# A nanobody against a cyclophilin-like protein

The target is a cyclophilin TM1367-like domain-containing protein from Nitrososphaerota, and its sequence may cover just one domain. The site combines the target's aromatic W60, W89 and Y105, a short helical turn at P90 to A92, and a loop running from T68 to G73. Every structure and binding effect described here is predicted by computation rather than measured.

Target: MAGFPCTASESAMSAPVRLPVKVWVEGVGDYEAELIKFFAPATVTELARLLPIEGMAGLWDYAVYVETRVARGAEKPTDNVEPGDIVFWPPAGAIGFVFKKAKPYAQTVKVGRLYGDPAALAKTRAGARVRILKR

Starting nanobody: QVQLQESGGGSVQAGGSLRLSCVASGSTSSILTMDWYRQAPGKQRELVAGIRSSGITNYGDFVKGRFTISRDNAKNTVYLQMDSLKPEDTAVYYCAAVYWTSSGRLKVYWGHGTQVTVSS

Folding the sequences together gives this model.
């Protein structure tokens, strides 16, 4: 049962929508983060609807990924990622946490930012538990 | 390791249809996704459609319902049905598979591509 989350004020229409989340990665720790609607409005809206997101880590050389059931293509895609980017990877419907600058094999969608030390994610083991929670 | 073989490309008039096939062989049980990408001369490679091992599909926005990806698990084959083709669909179409290695890392294998030419 939800409260009254859509009570808008006139000032809200001029500001970017940022949804604070907490990302926990087994064996690594917690991260403060945000999903950022301006980066990919439809993709971020669908991901936010699924919170909390829990799953097992998949690994690229540059990111930790968790599969979701989101079935979208590449909205406002980018060819490059930077440490601290939160991304959506369309083929697997996966939310990813970038720890190393890279050019992914295919179009990737920026959806947010991870704060703190993203380089620590490099020690994530495949199959580690990952949780993404609304704050 | 996974290997891919595309087929079904060719020339067709605008408004026509083609069906692309991508047969996966090797360690196919480790495949997470199979996707179609396309690349026209001078343009970046773009996602056309993908299908996950779960059966969930996704499409690039430009598809607008004209293409359908499907899979025959018994044959380890993914299809791309392309209808209402336009000259701007002219490109090399590539199949890609993302798979788990024994080390637990994801890797990608790209097919060699198949040419699709749509003439007005």
């Amino acid at each position: 049962m939800a409260g009254f989350p859509c009570t808008a004020s006139e000032s809200a229409m001029s500001a970017p929508v940022r949804l604070p989340v907490k990302v926990w990665v087994e064996g690594v720790g917690d991260y403060e983060a945000e999903l950022i609607k301006f980066f990919a409005p439809a993709t971020v809206t669908e991901l936010a609807r699924l919170l909390p997101i829990e799953g097992m880590a998949g690994l690229w050389d540059y990111a930790v990924y968790v599969e979701t059931r989101v079935a979208r293509g590449a909205e406002k895609p980018t060819d490059n990622v930077e440490p601290g980017d939160i991304v959506f990877w369309p083929p697997a419907g996966a939310i990813g946490f970038v720890f190393k600058k890279a050019k992914p094999y295919a179009q990737t969608v920026k959806v947010g930012r991870l704060y703190g030390d993203p380089a620590a994610l490099a020690k994530t083991r495949a199959g580690a538990r990952v949780r993404i929670l609304k704050r | 390791q996974v290997q891919l073989q595309e087929s079904g490309g060719g020339s067709v008039q605008a408004g026509g249809s083609l069906r692309l096939s991508c047969v996966a062989s090797g360690s196919t049980s480790s495949i997470l996704t199979m996707d179609w990408y396309r690349q026209a001369p001078g343009k970046q490679r773009e996602l056309v459609a993908g299908i996950r091992s779960s059966g969930i599909t996704n499409y690039g926005d430009f598809v607008k319902g004209r293409f359908t990806i499907s899979r025959d698990n018994a044959k380890n084959t993914v299809y791309l049905q392309m209808d209402s083709l336009k000259p701007e669909d002219t490109a090399v179409y590539y199949c890609a598979a993302v798979y788990w290695t024994s080390s637990g890392r994801l890797k990608v294998y790209w097919g060699h591509g198949t040419q699709v030419t749509v003439s007005s």

Numbering runs sequentially along each chain, with no antibody scheme. Each mutant carries its swaps on the running best, initially the starting nanobody, and is compared with it.

## CDR2 and the tryptophan patch

Q: How would you characterise the impact of R52M/L106F on the bound state?

A: The bound state is predicted to be greatly destabilised. The binder's R52, in CDR2, hydrogen-bonds to the target backbone at T68, V70, P91 and A92, while its L106, in CDR3, rests against the target's W60 and W89. Methionine cannot make those side-chain bonds, but the mutant has no reliable pose and neither swap can be blamed alone.

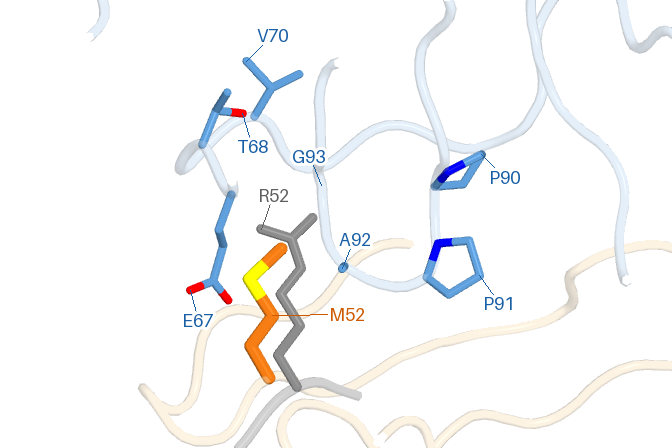
R52M near the target's T68, V70, P91 and A92, with the old side chain gray, the new one orange and target residues blue. The close-ups each come from a single predicted structure, whose polar contacts are dashed; only those that persist from model to model count as bonds in the text.

Q: Is there any binding benefit from D35M/L106N?

A: None, the pair is a large predicted liability. The binder's D35, in CDR1, touches the target's P91 and hydrogen-bonds to its Y105. Methionine gives up that carboxylate, while asparagine puts a polar amide beside the target's tryptophans. Either might explain why the complex cannot be modelled with confidence.

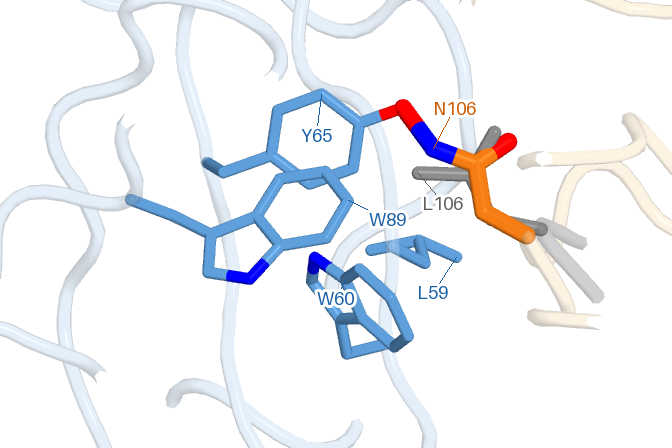
L106N beside the target's L59, W60 and W89.

Q: Is I56E a neutral change as far as binding goes?

A: No, it is predicted to be highly detrimental. The binder's I56, in CDR2, lies against the target's R69, so glutamate might seem to offer a salt bridge. Yet no trustworthy pose emerges. Nonpolar contact with the arginine may matter more, though the contacts do not settle this.

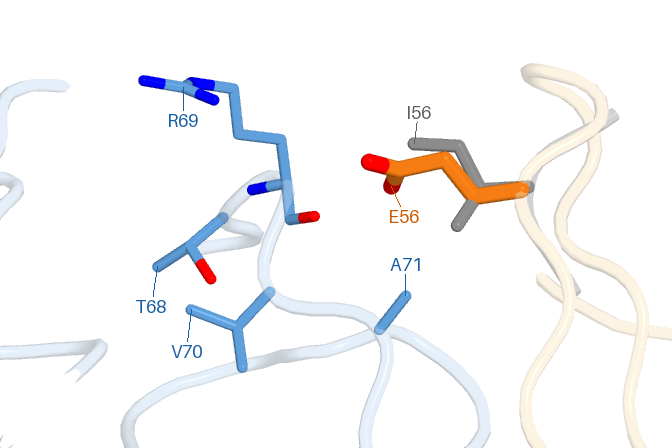
I56E, laid onto the earlier design's pose, near the target's R69 and A71.

Q: What happens to binding of the target when the binder carries L106E?

A: Predicted binding deteriorates sharply. The binder's L106 pairs its backbone with the target's L59 and sets its side chain against W60 and W89. The mutant finds no convincing pose, plausibly because a carboxylate is costly to pull out of water onto aromatic rings.

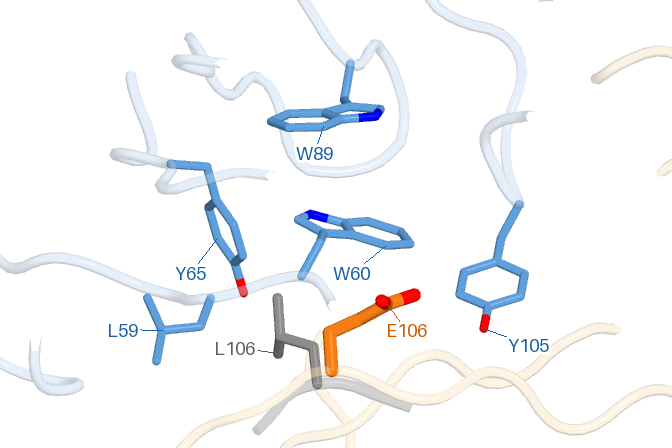
L106E beside the target's L59, W60 and W89.

## The target's R72 loop and aromatic cluster

Q: Will N58D/V98L let the binder engage the target more strongly?

A: No, it is expected to engage far less strongly. The binder's N58, in CDR2, touches the target's A71 and R72 and hydrogen-bonds to the P90 backbone. Its V98, in CDR3, nestles among the target's W60, W89 and Y105. Aspartate could repel a backbone carbonyl and leucine could crowd the rings, but the pose is uncertain and the effects cannot be separated.

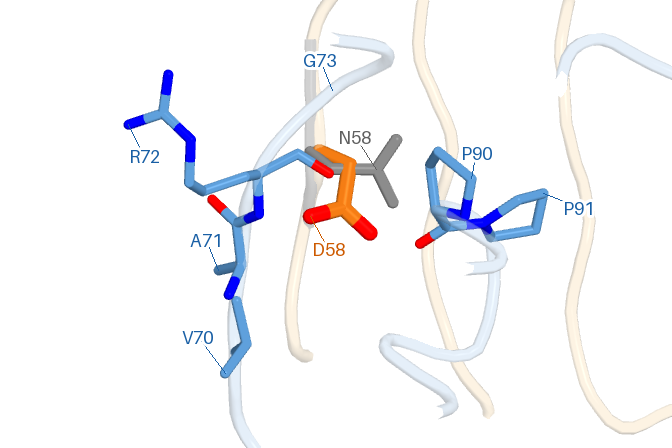
N58D, laid onto the earlier design's pose, near the target's A71, R72 and P90.

Q: Is it true that R52M/V108W would leave binding to the target unaffected?

A: No, predicted binding would drop steeply, with no dependable pose. The binder again loses R52's bonds to the target backbone, and its V108, a CDR3 residue against the target's Y105, becomes much bulkier. R52M has now appeared in two weakened mutants, which casts suspicion on it without clearing tryptophan.

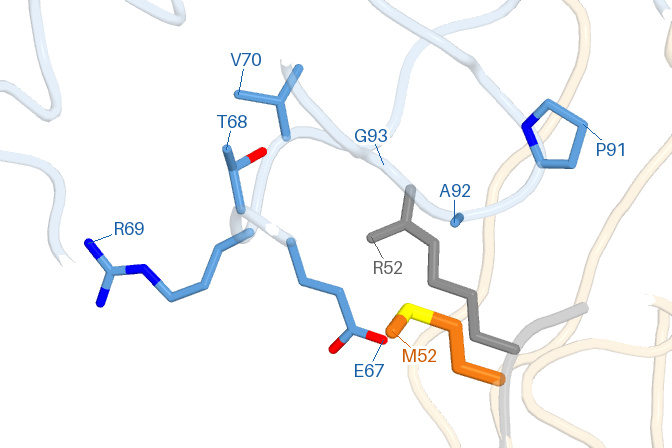
R52M near the target's T68, V70, P91 and A92.

Q: How does N58T affect the bound state?

A: The modelled bound state is stabilised. The binder's T58 still touches the target's R72 but gives up asparagine's contact with A71 and its bond to the P90 backbone. A compact, branched side chain may suit this strand of the nanobody, but the contacts alone do not explain the gain. This mutant becomes the running best.

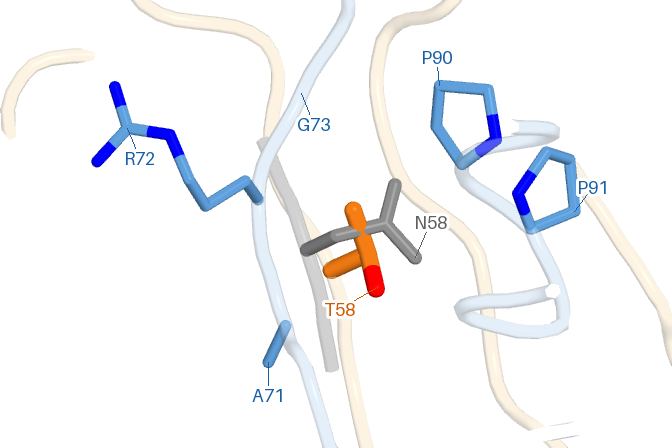
N58T near the target's A71, R72 and P90.

Q: Does V108I bring any binding benefit?

A: None, it is predicted to be a serious liability. In the running best, the binder's V108 touches the target's W60 and Y105, whereas isoleucine touches only Y105. The binder's L32 also loses the target's W89, and its Y37 and V98 lose Y105. One added carbon seems enough to disturb the neighbours' fit.

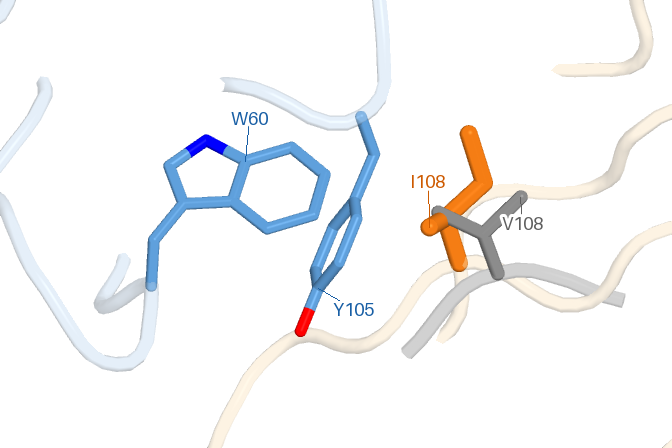
V108I beside the target's W60 and Y105.

## The helical turn and its neighbours

Q: Is T33N neutral for binding?

A: No, it is very detrimental in the prediction. The binder's T33, in CDR1, sits against the target's P91 and A92. Asparagine keeps only P91, and the binder's adjacent L32 loses the target's W89. Threonine's compact shape and methyl group probably suit this nonpolar turn better than an amide does.

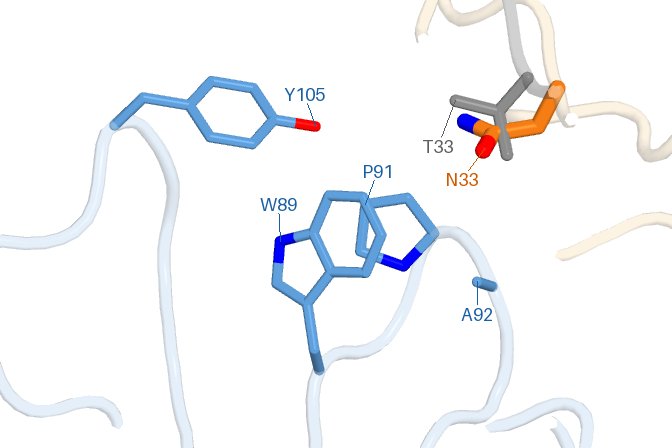
T33N beside the target's W89, P91 and A92.

Q: What becomes of binding when the binder carries T33S/I56R?

A: It is predicted to deteriorate badly, leaving no credible pose. Serine removes the methyl group from the binder's T33, next to the target's P91 and A92. The binder's I56 now only grazes the target's A71, but arginine there would bring positive charge near the target's R69. Either swap could be responsible.

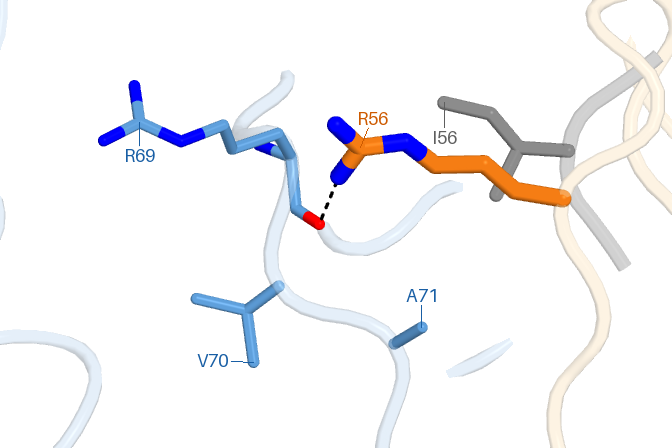
I56R near the target's R69 and A71.

Q: Will V98R make the binder grip the target more strongly?

A: No, the predicted grip is much weaker. The binder's V98 fits among the target's W60, W89 and Y105. Arginine can stack on aromatic rings, but the mutant cannot be placed reliably, suggesting that this space is too tight or too nonpolar for a long, charged side chain.

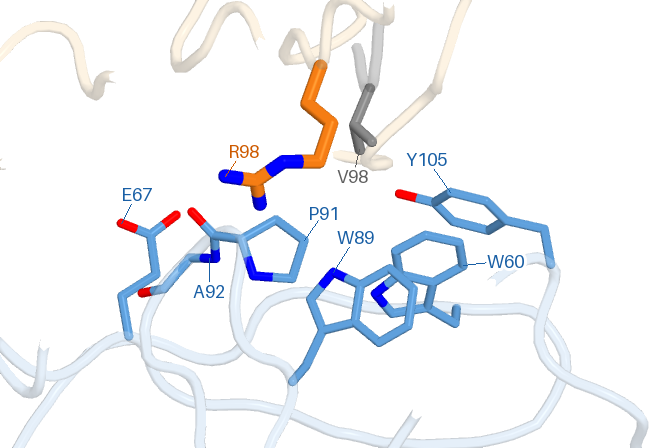
V98R among the target's W60, W89 and Y105.

Q: Is it true that T58V would leave binding unaffected?

A: Yes, predicted binding is essentially unaffected. The binder's V58 touches the target's A71 in place of R72, and its R52 trades a backbone bond at the target's A92 for one at P90. Valine has roughly threonine's shape, so the hydroxyl appears dispensable. The running best keeps T58.

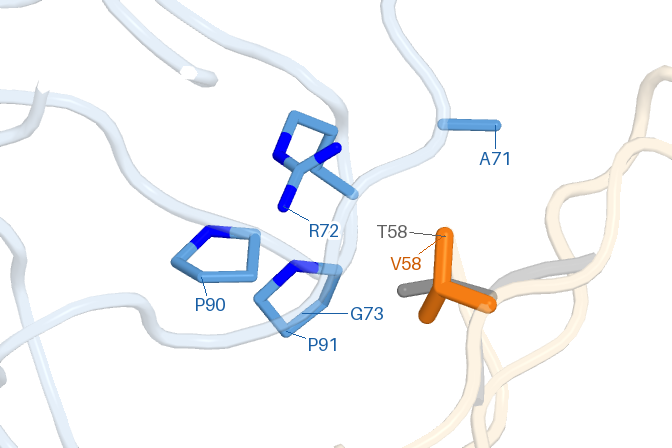
T58V near the target's A71, R72 and P90.

## The surface around W89 and A92

Q: How would you describe the effect of L32F/Y59F on the bound state?

A: The bound state is predicted to be stabilised. In CDR1, the binder's L32 touches only the target's W89, while F32 also reaches E67 and A92. In CDR2, the binder's Y59 brushes the target's G73, and F59 brushes R72 as well. The binder's R52 gains a salt bridge to the target's E67, though its L47 loses a backbone bond to Q107. The broader reach of F32 is a plausible cause, but neither swap is tested alone. Both join N58T in the running best.

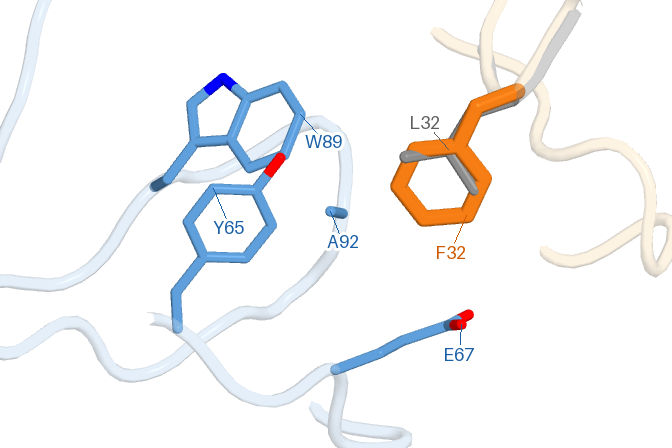
L32F beside the target's E67, W89 and A92.

Q: Any binding benefit from L106F?

A: Yes, a predicted benefit. The binder's L106 lies against the target's W60, Y65 and W89. Phenylalanine lets go of Y65 but keeps both tryptophans and the backbone bond to L59, and adds packing against G58 and L59. The binder's T33 also picks up contact with the target's A92. A flat, nonpolar ring seems to cover this patch better, so the swap joins the running best. This points to R52M as the trouble in R52M/L106F, although the background differs.

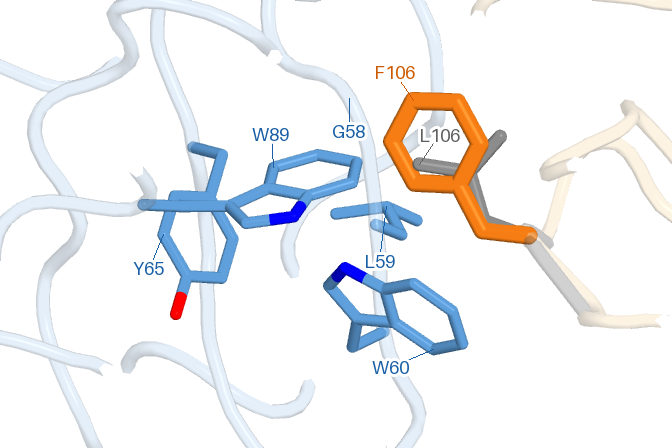
L106F beside the target's G58, L59, W60 and W89.

Q: Is R52N a neutral change for binding?

A: No, its predicted cost is large. The binder's R52 forms a salt bridge with the target's E67 and bonds to the backbone of T68, V70, P91 and A92. Asparagine makes none of these bonds and only skims E67, P91 and A92. Polarity alone appears insufficient without arginine's reach and charged tip.

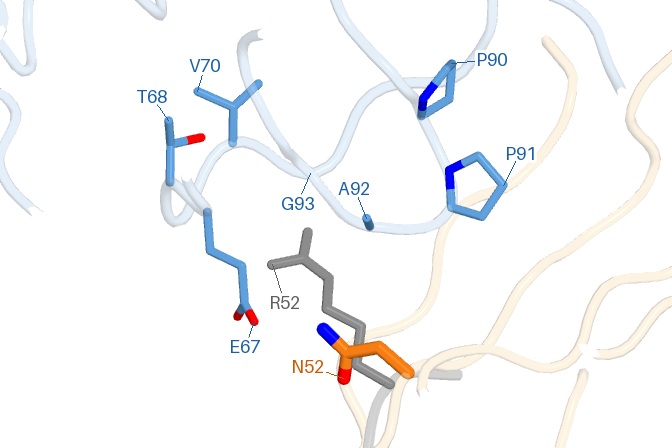
R52N near the target's E67, T68, V70, P91 and A92.

Q: What happens to binding when the binder carries D35Y/R52Y?

A: Binding is expected to deteriorate severely, and no pose is well supported. Bulky rings replace the binder's D35, which bonds to the target's Y105, and its R52, which links E67 with the nearby backbone. Losing arginine might suffice, given R52N, so the effect of D35Y remains unknown.

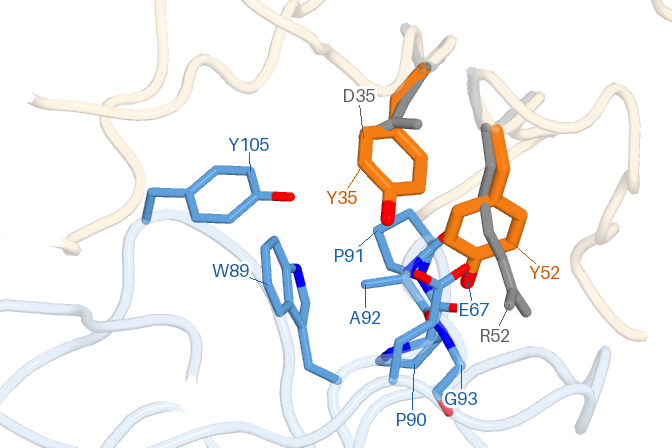
D35Y/R52Y, laid onto the earlier design's pose, near the target's E67, P91, A92 and Y105.

## What the target wants

The best design overall carries L32F/N58T/Y59F/L106F. It has a confidently modelled interface and is predicted to bind far better than the starting nanobody.

Final nanobody: QVQLQESGGGSVQAGGSLRLSCVASGSTSSIFTMDWYRQAPGKQRELVAGIRSSGITTFGDFVKGRFTISRDNAKNTVYLQMDSLKPEDTAVYYCAAVYWTSSGRFKVYWGHGTQVTVSS

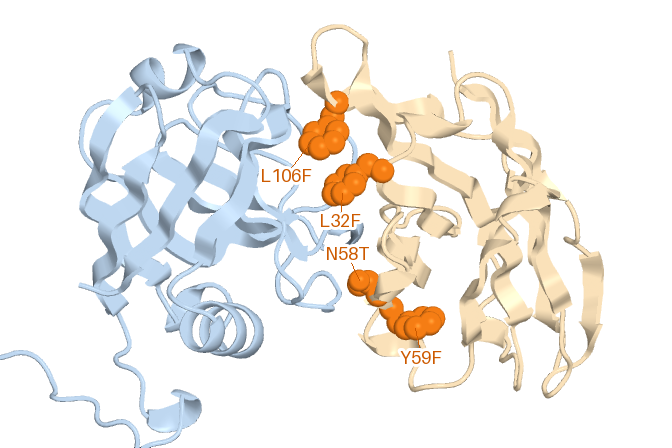
The whole final complex, with the target pale blue, the binder pale orange and side chains that differ from the start as orange spheres.

The predictions favor arginine at binder position 52, reaching the target's E67 and the backbone around it, and phenylalanine at binder position 106, covering W60 and W89. They also favor the binder's F32 and F59 as a pair, with F32 against the target's W89.

Elsewhere they favor small, branched binder residues: valine at 98 and 108 by the target's aromatic cluster, threonine at 33 against the helical turn, and threonine or valine at 58. The binder's D35 keeps its bond to the target's Y105, though it is never changed alone.

The predictions argue against replacing the binder's R52, enlarging its V98 or V108, placing an amide at 33, or putting glutamate at 56 or 106.